The target is a bacterial DUF3781 domain-containing protein.

Target sequence: MLKANTKIQYWLLLWKEDKLIDNVTYTELVFARVNKKLNTDLSKSRIKEIVNGILSDENSFIERIGKNYYVRNKKYKIRLTINSSTKRLITVDSIL

Starting minibinder: QFVPFFSPDAMLGLPRKEAISVLKAEKKEFEELAKKASGKERKIYERLASLEEEGIEIVRRGMRLGDVKRWHEKVFEALEELNQ

A model of the two together, with the target as the first chain:
Amino acid sequence: MLKANTKIQYWLLLWKEDKLIDNVTYTELVFARVNKKLNTDLSKSRIKEIVNGILSDENSFIERIGKNYYVRNKKYKIRLTINSSTKRLITVDSIL
Amino acid sequence: QFVPFFSPDAMLGLPRKEAISVLKAEKKEFEELAKKASGKERKIYERLASLEEEGIEIVRRGMRLGDVKRWHEKVFEALEELNQ
């Protein structure tokens, strides 16, 4: 009964809404958490640059566990934890 | 809650074996759609089936962000062409 392109239109809607990690959002408290976890004193702007650098690096590895994406990057030595639905930065961790 | 088997969440959020199983099922569906289509539409379905195989290999070798992002873009482009 339904045409094949109705299913395709549904898939296109889902793909348009489910962009991977394009626009990370931040709470005010997460910047202090990043500096505490990394033992740094970085500005908000510098933290955003680091997060974007990791998410733009082709050599980052991504996995989803539960509700979160975990993005690891060896050059930065950082793992990002990002909520997969809100794209909110939850925390970071040093990886040695 | 409905989760389409073509969703990036299905690819990223499932254990490796289950993700591969979903991608194989999607590949087969595009192959069947290609058999029923002709001309340009058939070629797009064949490309979508080939892209599902590429997705399977990405899952098997580990999901590098560059590979996942390029796969996602290729699938979106093919779906847009099909919708024209």
């Amino acid at each position: 009964m339904l045409k094949a392109n109705t299913k395709i239109q549904y898939w296109l809607l889902l793909w348009k809404e489910d962009k991977l990690i394009d626009n990370v959002t931040y709470t005010e408290l997460v910047f202090a958490r990043v500096n505490k976890k990394l033992n740094t004193d970085l500005s908000k702007s510098r933290i955003k640059e680091i997060v974007n650098g990791i998410l733009s690096d082709e050599n980052s590895f991504i996995e989803r566990i539960g509700k979160n994406y975990y993005v690891r990057n060896k050059k930065y030595k950082i793992r990002l934890t990002i909520n997969s639905s809100t794209k909110r930065l939850i925390t970071v961790d040093s990886i040695l | 809650q409905f989760v389409p088997f073509f969703s990036p969440d299905a690819m990223l959020g499932l254990p490796r074996k289950e993700a591969i199983s979903v991608l194989k099922a999607e590949k087969k569906e595009f192959e069947e759609l290609a058999k029923k289509a002709s001309g340009k539409e058939r070629k797009i379905y064949e490309r979508l089936a080939s892209l599902e195989e590429e997705g399977i290999e990405i899952v098997r070798r580990g999901m590098r962000l560059g590979d996942v992002k390029r796969w996602h873009e290729k699938v979106f482009e093919a779906l847009e062409e099909l919708n024209q």

Every structure and every effect on binding described here is a computed prediction, not a measurement.

Problem: Would R64P leave the binder binding any differently from the starting design?

Solution: Yes, it is predicted to bind more weakly. The binder's loop residue R64 hydrogen-bonds to target N59 and the E58 backbone, and rests against F61. Proline cannot donate those bonds and may distort the loop. The variant has no reliable pose, and the start remains the working design.

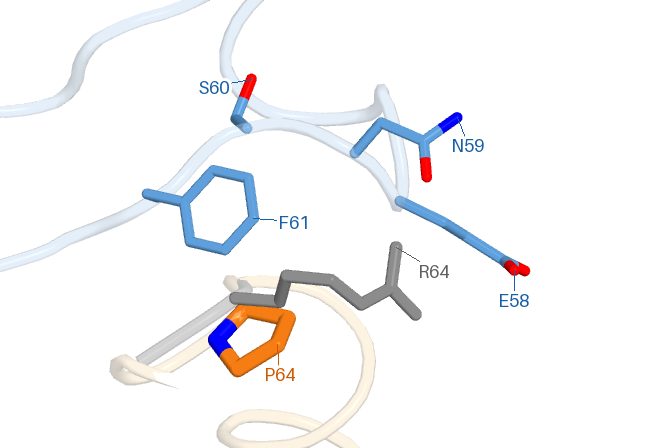
R64P beside target E58, N59 and F61, with the old side chain gray, the new one orange and target residues blue. In every panel, a dashed line is a polar contact in that particular model; the discussion ignores those that don't recur across predictions.

Problem: Does L12Q+R64L+L79Q strengthen or weaken the complex?

Solution: It greatly weakens the predicted complex, leaving the binder's placement uncertain. Binder L12 lies against target I62 and Y69, and binder L79 against target W11, L12 and W15. Polar glutamines probably suit these greasy patches poorly, while R64L removes hydrogen-bonding groups.

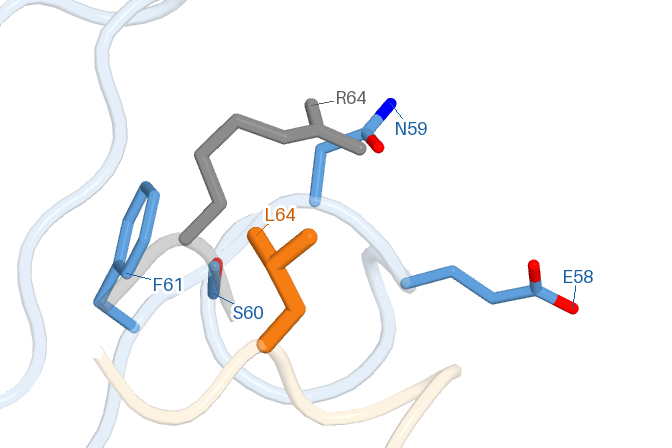
R64L near target E58, N59 and F61.

Problem: How does binding fare with L12F+F30Q+F76D?

Solution: Predicted binding is impaired. Binder F30 meets target W11, and binder F76 covers target L12, W15 and K16. Polar replacements may forfeit that packing, and a ring at binder position 12 may crowd its site, but no dependable pose confirms either idea.

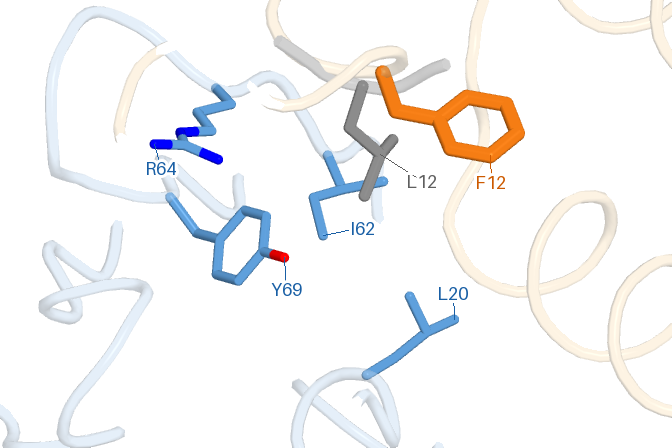
L12F laid onto the earlier pose, near target L20, I62 and Y69.

Problem: What does R64H do to the strength of the complex?

Solution: It weakens the modelled complex, and no clear binding mode emerges. Histidine can form hydrogen bonds, but may be too short to bridge target E58, N59 and F61 as arginine does.

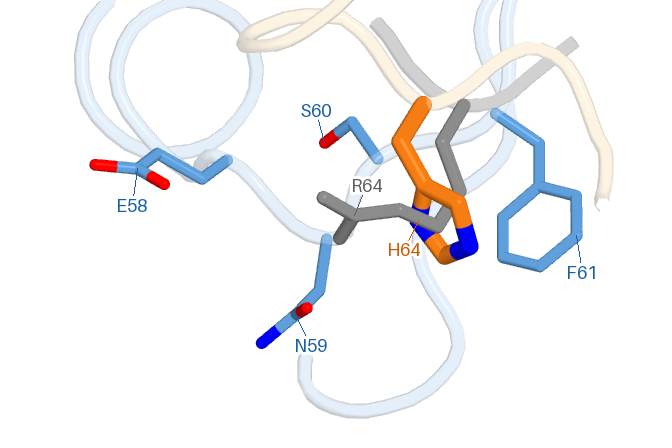
R64H near target E58, N59 and F61.

Problem: Would F2Y+R70E+N83R bind any differently from the working design?

Solution: No, predicted binding is essentially the same, so the set is not kept. Binder position 2 leaves target Y10 and grazes K7, position 70 loses its salt bridge to target E58, and position 83 still meets target L12. Gains elsewhere, including a hydrogen bond from the binder's G13 backbone to target R64, may offset the losses.

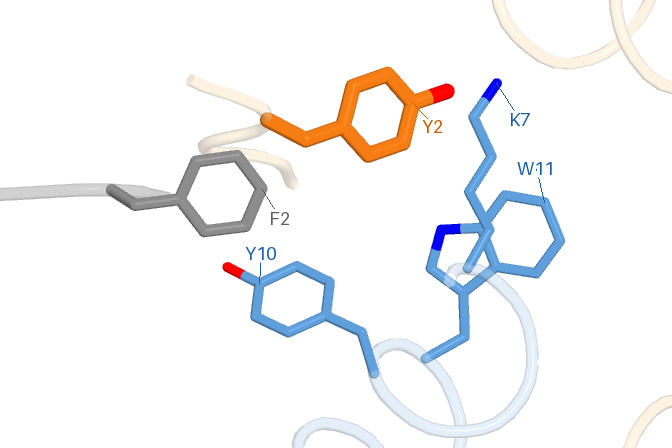
F2Y near target K7, Y10 and W11, with the old binder laid onto the new pose.

Problem: Does K69V strengthen or weaken the complex?

Solution: It is predicted to weaken it, with no trustworthy pose. Binder K69 only brushes target L20, so contacts do not explain this. Valine's low preference for helices may unsettle the binder's fourth helix.

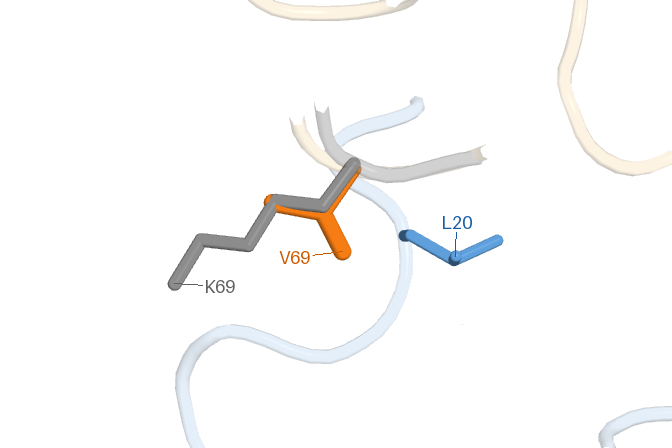
K69V beside target L20.

Problem: What is the binding outcome of P4L+L12W+L65Y?

Solution: Predicted binding is severely impaired, and the variant cannot be placed reliably. Binder P4 has no lasting contact, but binder L65 nestles among target L55, S60 and I62 and pairs backbones with S60. Binder L12 also touches target I62, so two large rings may overfill this region.

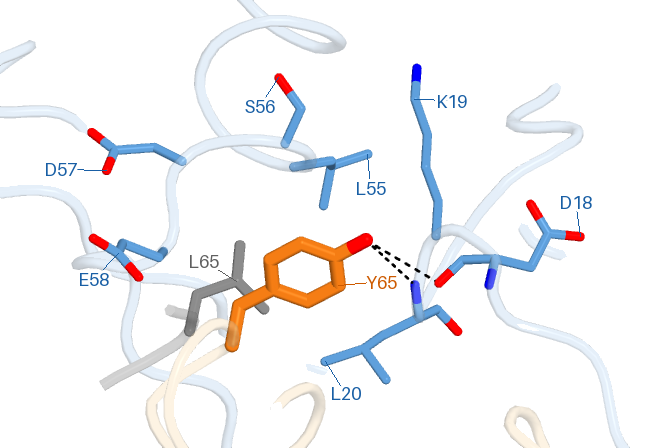
L65Y near target L20, L55 and E58.

Problem: What does R70E alone do to the strength of the complex?

Solution: Nothing notable is predicted, and the binder keeps R70. Reversing the charge removes the salt bridge to target E58, while binder R64 gains packing against E58 and N59. The bridge appears dispensable.

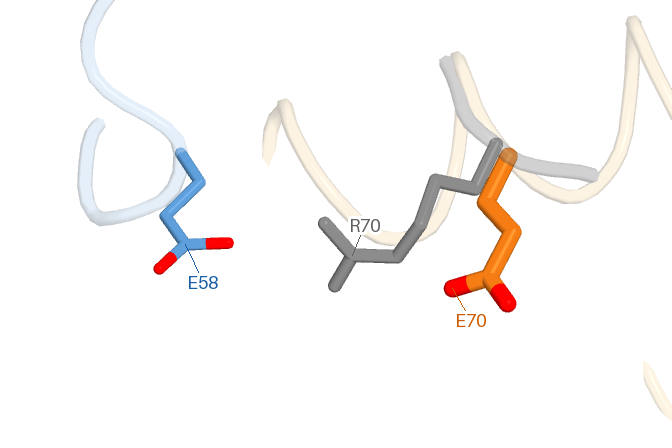
R70E beside target E58.

Problem: Would D9G+R64M+K69H change how tightly the binder holds?

Solution: Yes, a weaker hold is predicted, without a settled pose. Binder D9 sits near the like-charged target D18, but forms a salt bridge with target R64 and a hydrogen bond with Y69. Glycine cannot replace those, and methionine lacks binder R64's polar tip. Their effects cannot be separated from that of K69H.

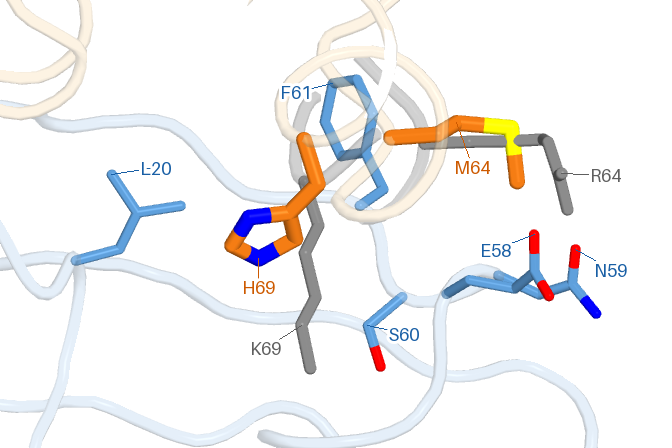
R64M and K69H near target L20, E58, N59 and F61.

Problem: Does L12E+L65R+L79E strengthen or weaken the complex?

Solution: It sharply weakens the computed complex, leaving no convincing arrangement. All three binder leucines cover hydrophobic target residues, including I62, L55 and W11. Burying charges there is probably costly.

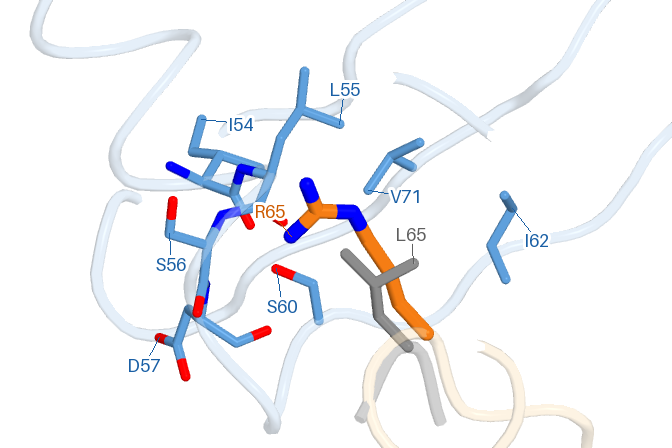
L65R laid onto the earlier pose, near target L55, S60 and I62.

Problem: How does binding fare with H72K?

Solution: Predicted binding improves, and H72K joins the working design. Lysine preserves histidine's packing against target W15 and adds a salt bridge to D18. A hydrocarbon stem with a charged tip seems well suited to a ring beside an acid.

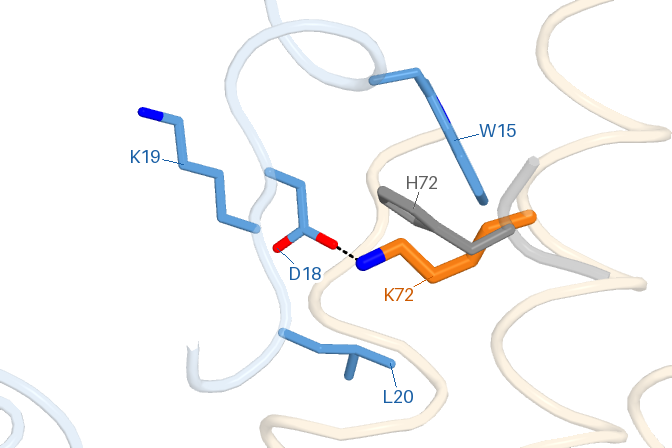
H72K near target W15 and D18.

Problem: What does V75I do to the strength of the complex?

Solution: It weakens the modelled complex and is dropped. Both side chains touch target W15, and other contacts are even gained, so the contacts leave this unexplained. The larger isoleucine may fit less comfortably.

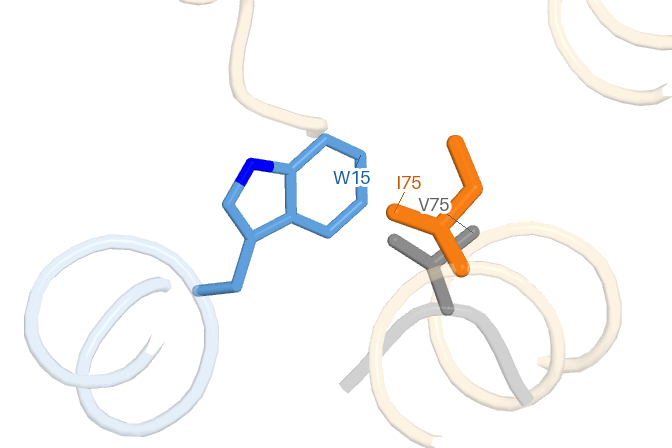
V75I beside target W15.

Problem: Would L12I bind any differently from the working design?

Solution: Yes, stronger binding is predicted, and the substitution is kept. Binder L12 now meets target L20, I62 and Y69, whereas isoleucine retains only L20 and I62. With no added contact to explain the gain, a better-fitting shape is one possibility.

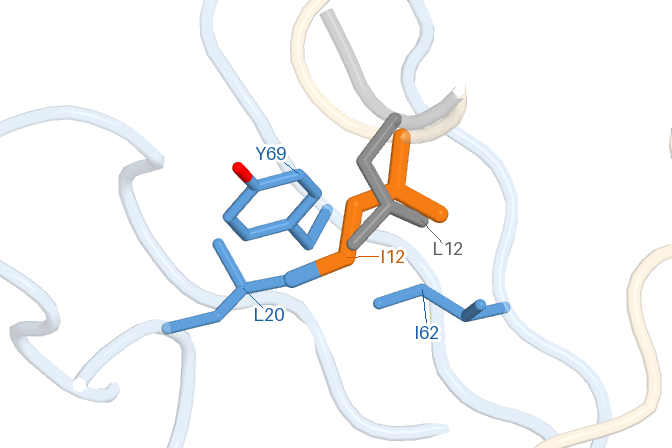
L12I near target L20, I62 and Y69.

Problem: Does S7M+F76Y strengthen or weaken the complex?

Solution: It weakens the predicted complex and is set aside. Binder position 7 still only skims target W15, and tyrosine keeps phenylalanine's contacts with target L12, W15 and K16. The binder's F6 backbone loses its hydrogen bond to target W15, which may contribute.

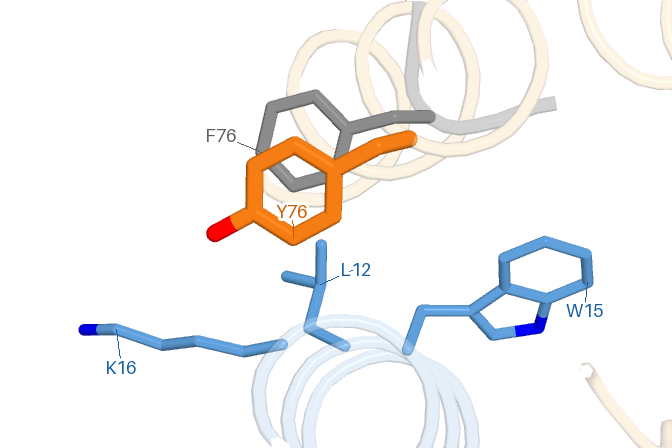
F76Y near target L12, W15 and K16.

Problem: What is the binding outcome of W71R?

Solution: Predicted binding is impaired, so binder W71 stays. Its broad ring lies against target W15, which arginine hardly reaches. New hydrogen bonds from binder K69 and K72 to the target's backbone apparently do not compensate.

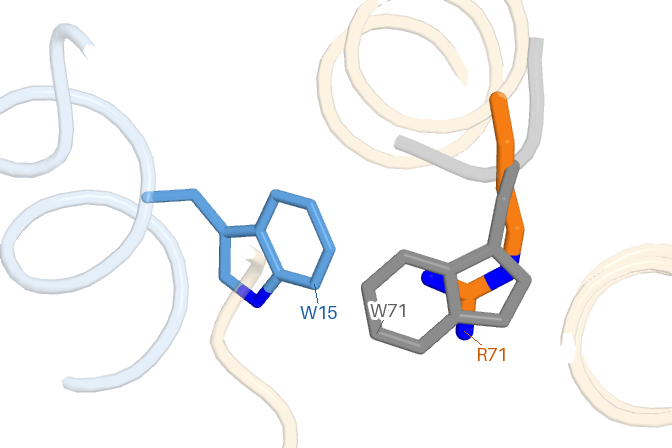
W71R beside target W15.

Problem: What does P4F+D9S+F76I do to the strength of the complex?

Solution: It strengthens the computed complex, and all three are carried forward. Binder D9 has no stable contact by this trial, whereas S9 hydrogen-bonds to target D18, as does binder S7. Removing an acid near another acid plausibly helps, though no substitution is isolated. Binder I76 keeps target W15 and K16 but gives up L12, and binder F4 finds no steady partner.

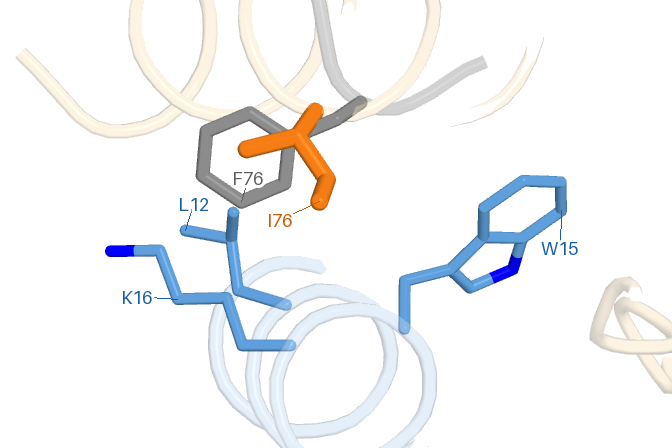
F76I near target L12, W15 and K16.

Problem: Would F5L+M63W change how tightly the binder holds?

Solution: Yes, a tighter hold is predicted, and both are kept. Binder L5 retains packing against target W11 and W15 and adds a backbone hydrogen bond to W15. Binder W63, like methionine, touches target I62 and pairs with its backbone. Either substitution could be responsible.

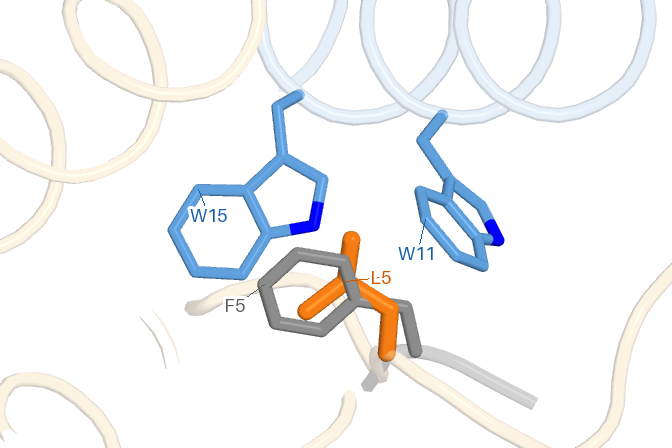
F5L near target W11 and W15.

Problem: Does F6P+S7P+M11L strengthen or weaken the complex?

Solution: It strengthens the predicted complex and becomes the working design. Binder P7 gives up serine's hydrogen bond to target D18 but sits against both W15 and D18, while binder F4 gains target W11. Binder position 6 remains marginal, and position 11 makes no lasting contact. The prolines may stiffen the loop in a useful shape, though neither is tested alone.

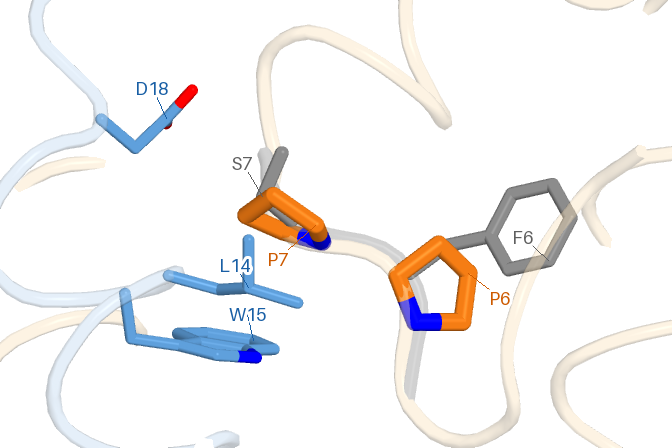
S7P and F6P near target L14, W15 and D18.

Problem: How does binding fare with R70S?

Solution: Predicted binding is essentially unchanged, and the substitution is not kept. Serine loses the salt bridge to target E58, as glutamate does, again suggesting that it adds little.

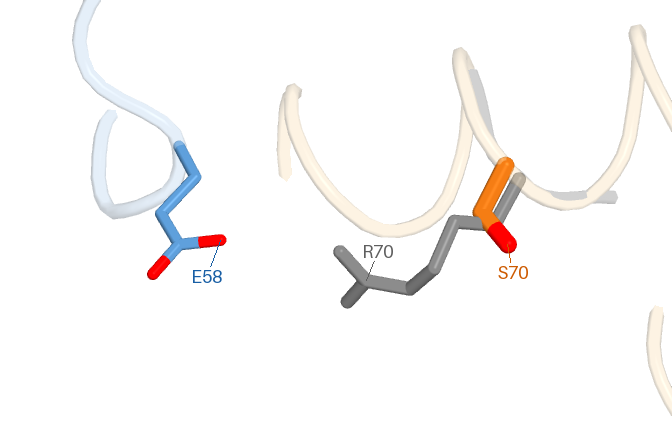
R70S beside target E58.

The best design carries P4F+F5L+F6P+S7P+D9S+M11L+L12I+M63W+H72K+F76I and is predicted to bind far better than the start.

Final sequence: QFVFLPPPSALIGLPRKEAISVLKAEKKEFEELAKKASGKERKIYERLASLEEEGIEIVRRGWRLGDVKRWKEKVIEALEELNQ

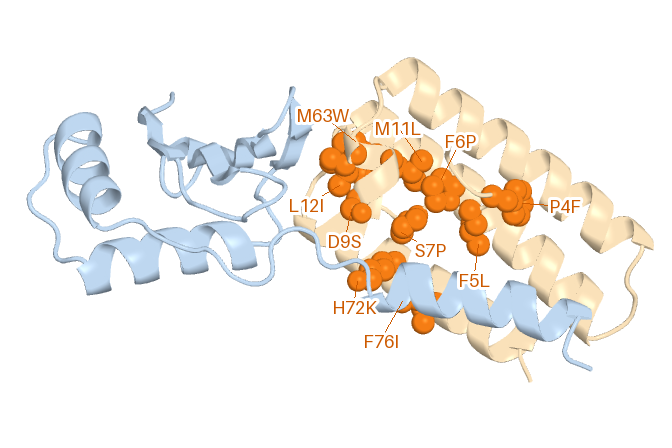
The final complex, with the target pale blue, the binder pale orange and side chains that differ from the start as orange spheres.

The predictions favor a binder that surrounds target W15 and nearby W11 and L12 with nonpolar side chains. Binder F4, L5, P7 and P8 supply these from the start of the chain, and W71, V75, I76 and L79 from the fourth helix. Near target D18, they favor lysine at binder position 72 and, on less direct evidence, a small neutral hydrogen-bonding residue at position 9.

At the target's E58 to I62 stretch, binder positions 63, 65 and 66 make backbone hydrogen bonds, supported by arginine at 64, leucine at 65 and isoleucine at 12. The charge at binder position 70 appears to matter little. The predictions disfavor replacing binder R64 or W71, enlarging V75 to isoleucine, and putting valine at 69. They also disfavor polar or charged residues at binder positions 12, 65, 76 and 79 and large rings at 12 and 65, although those changes appear only in combination.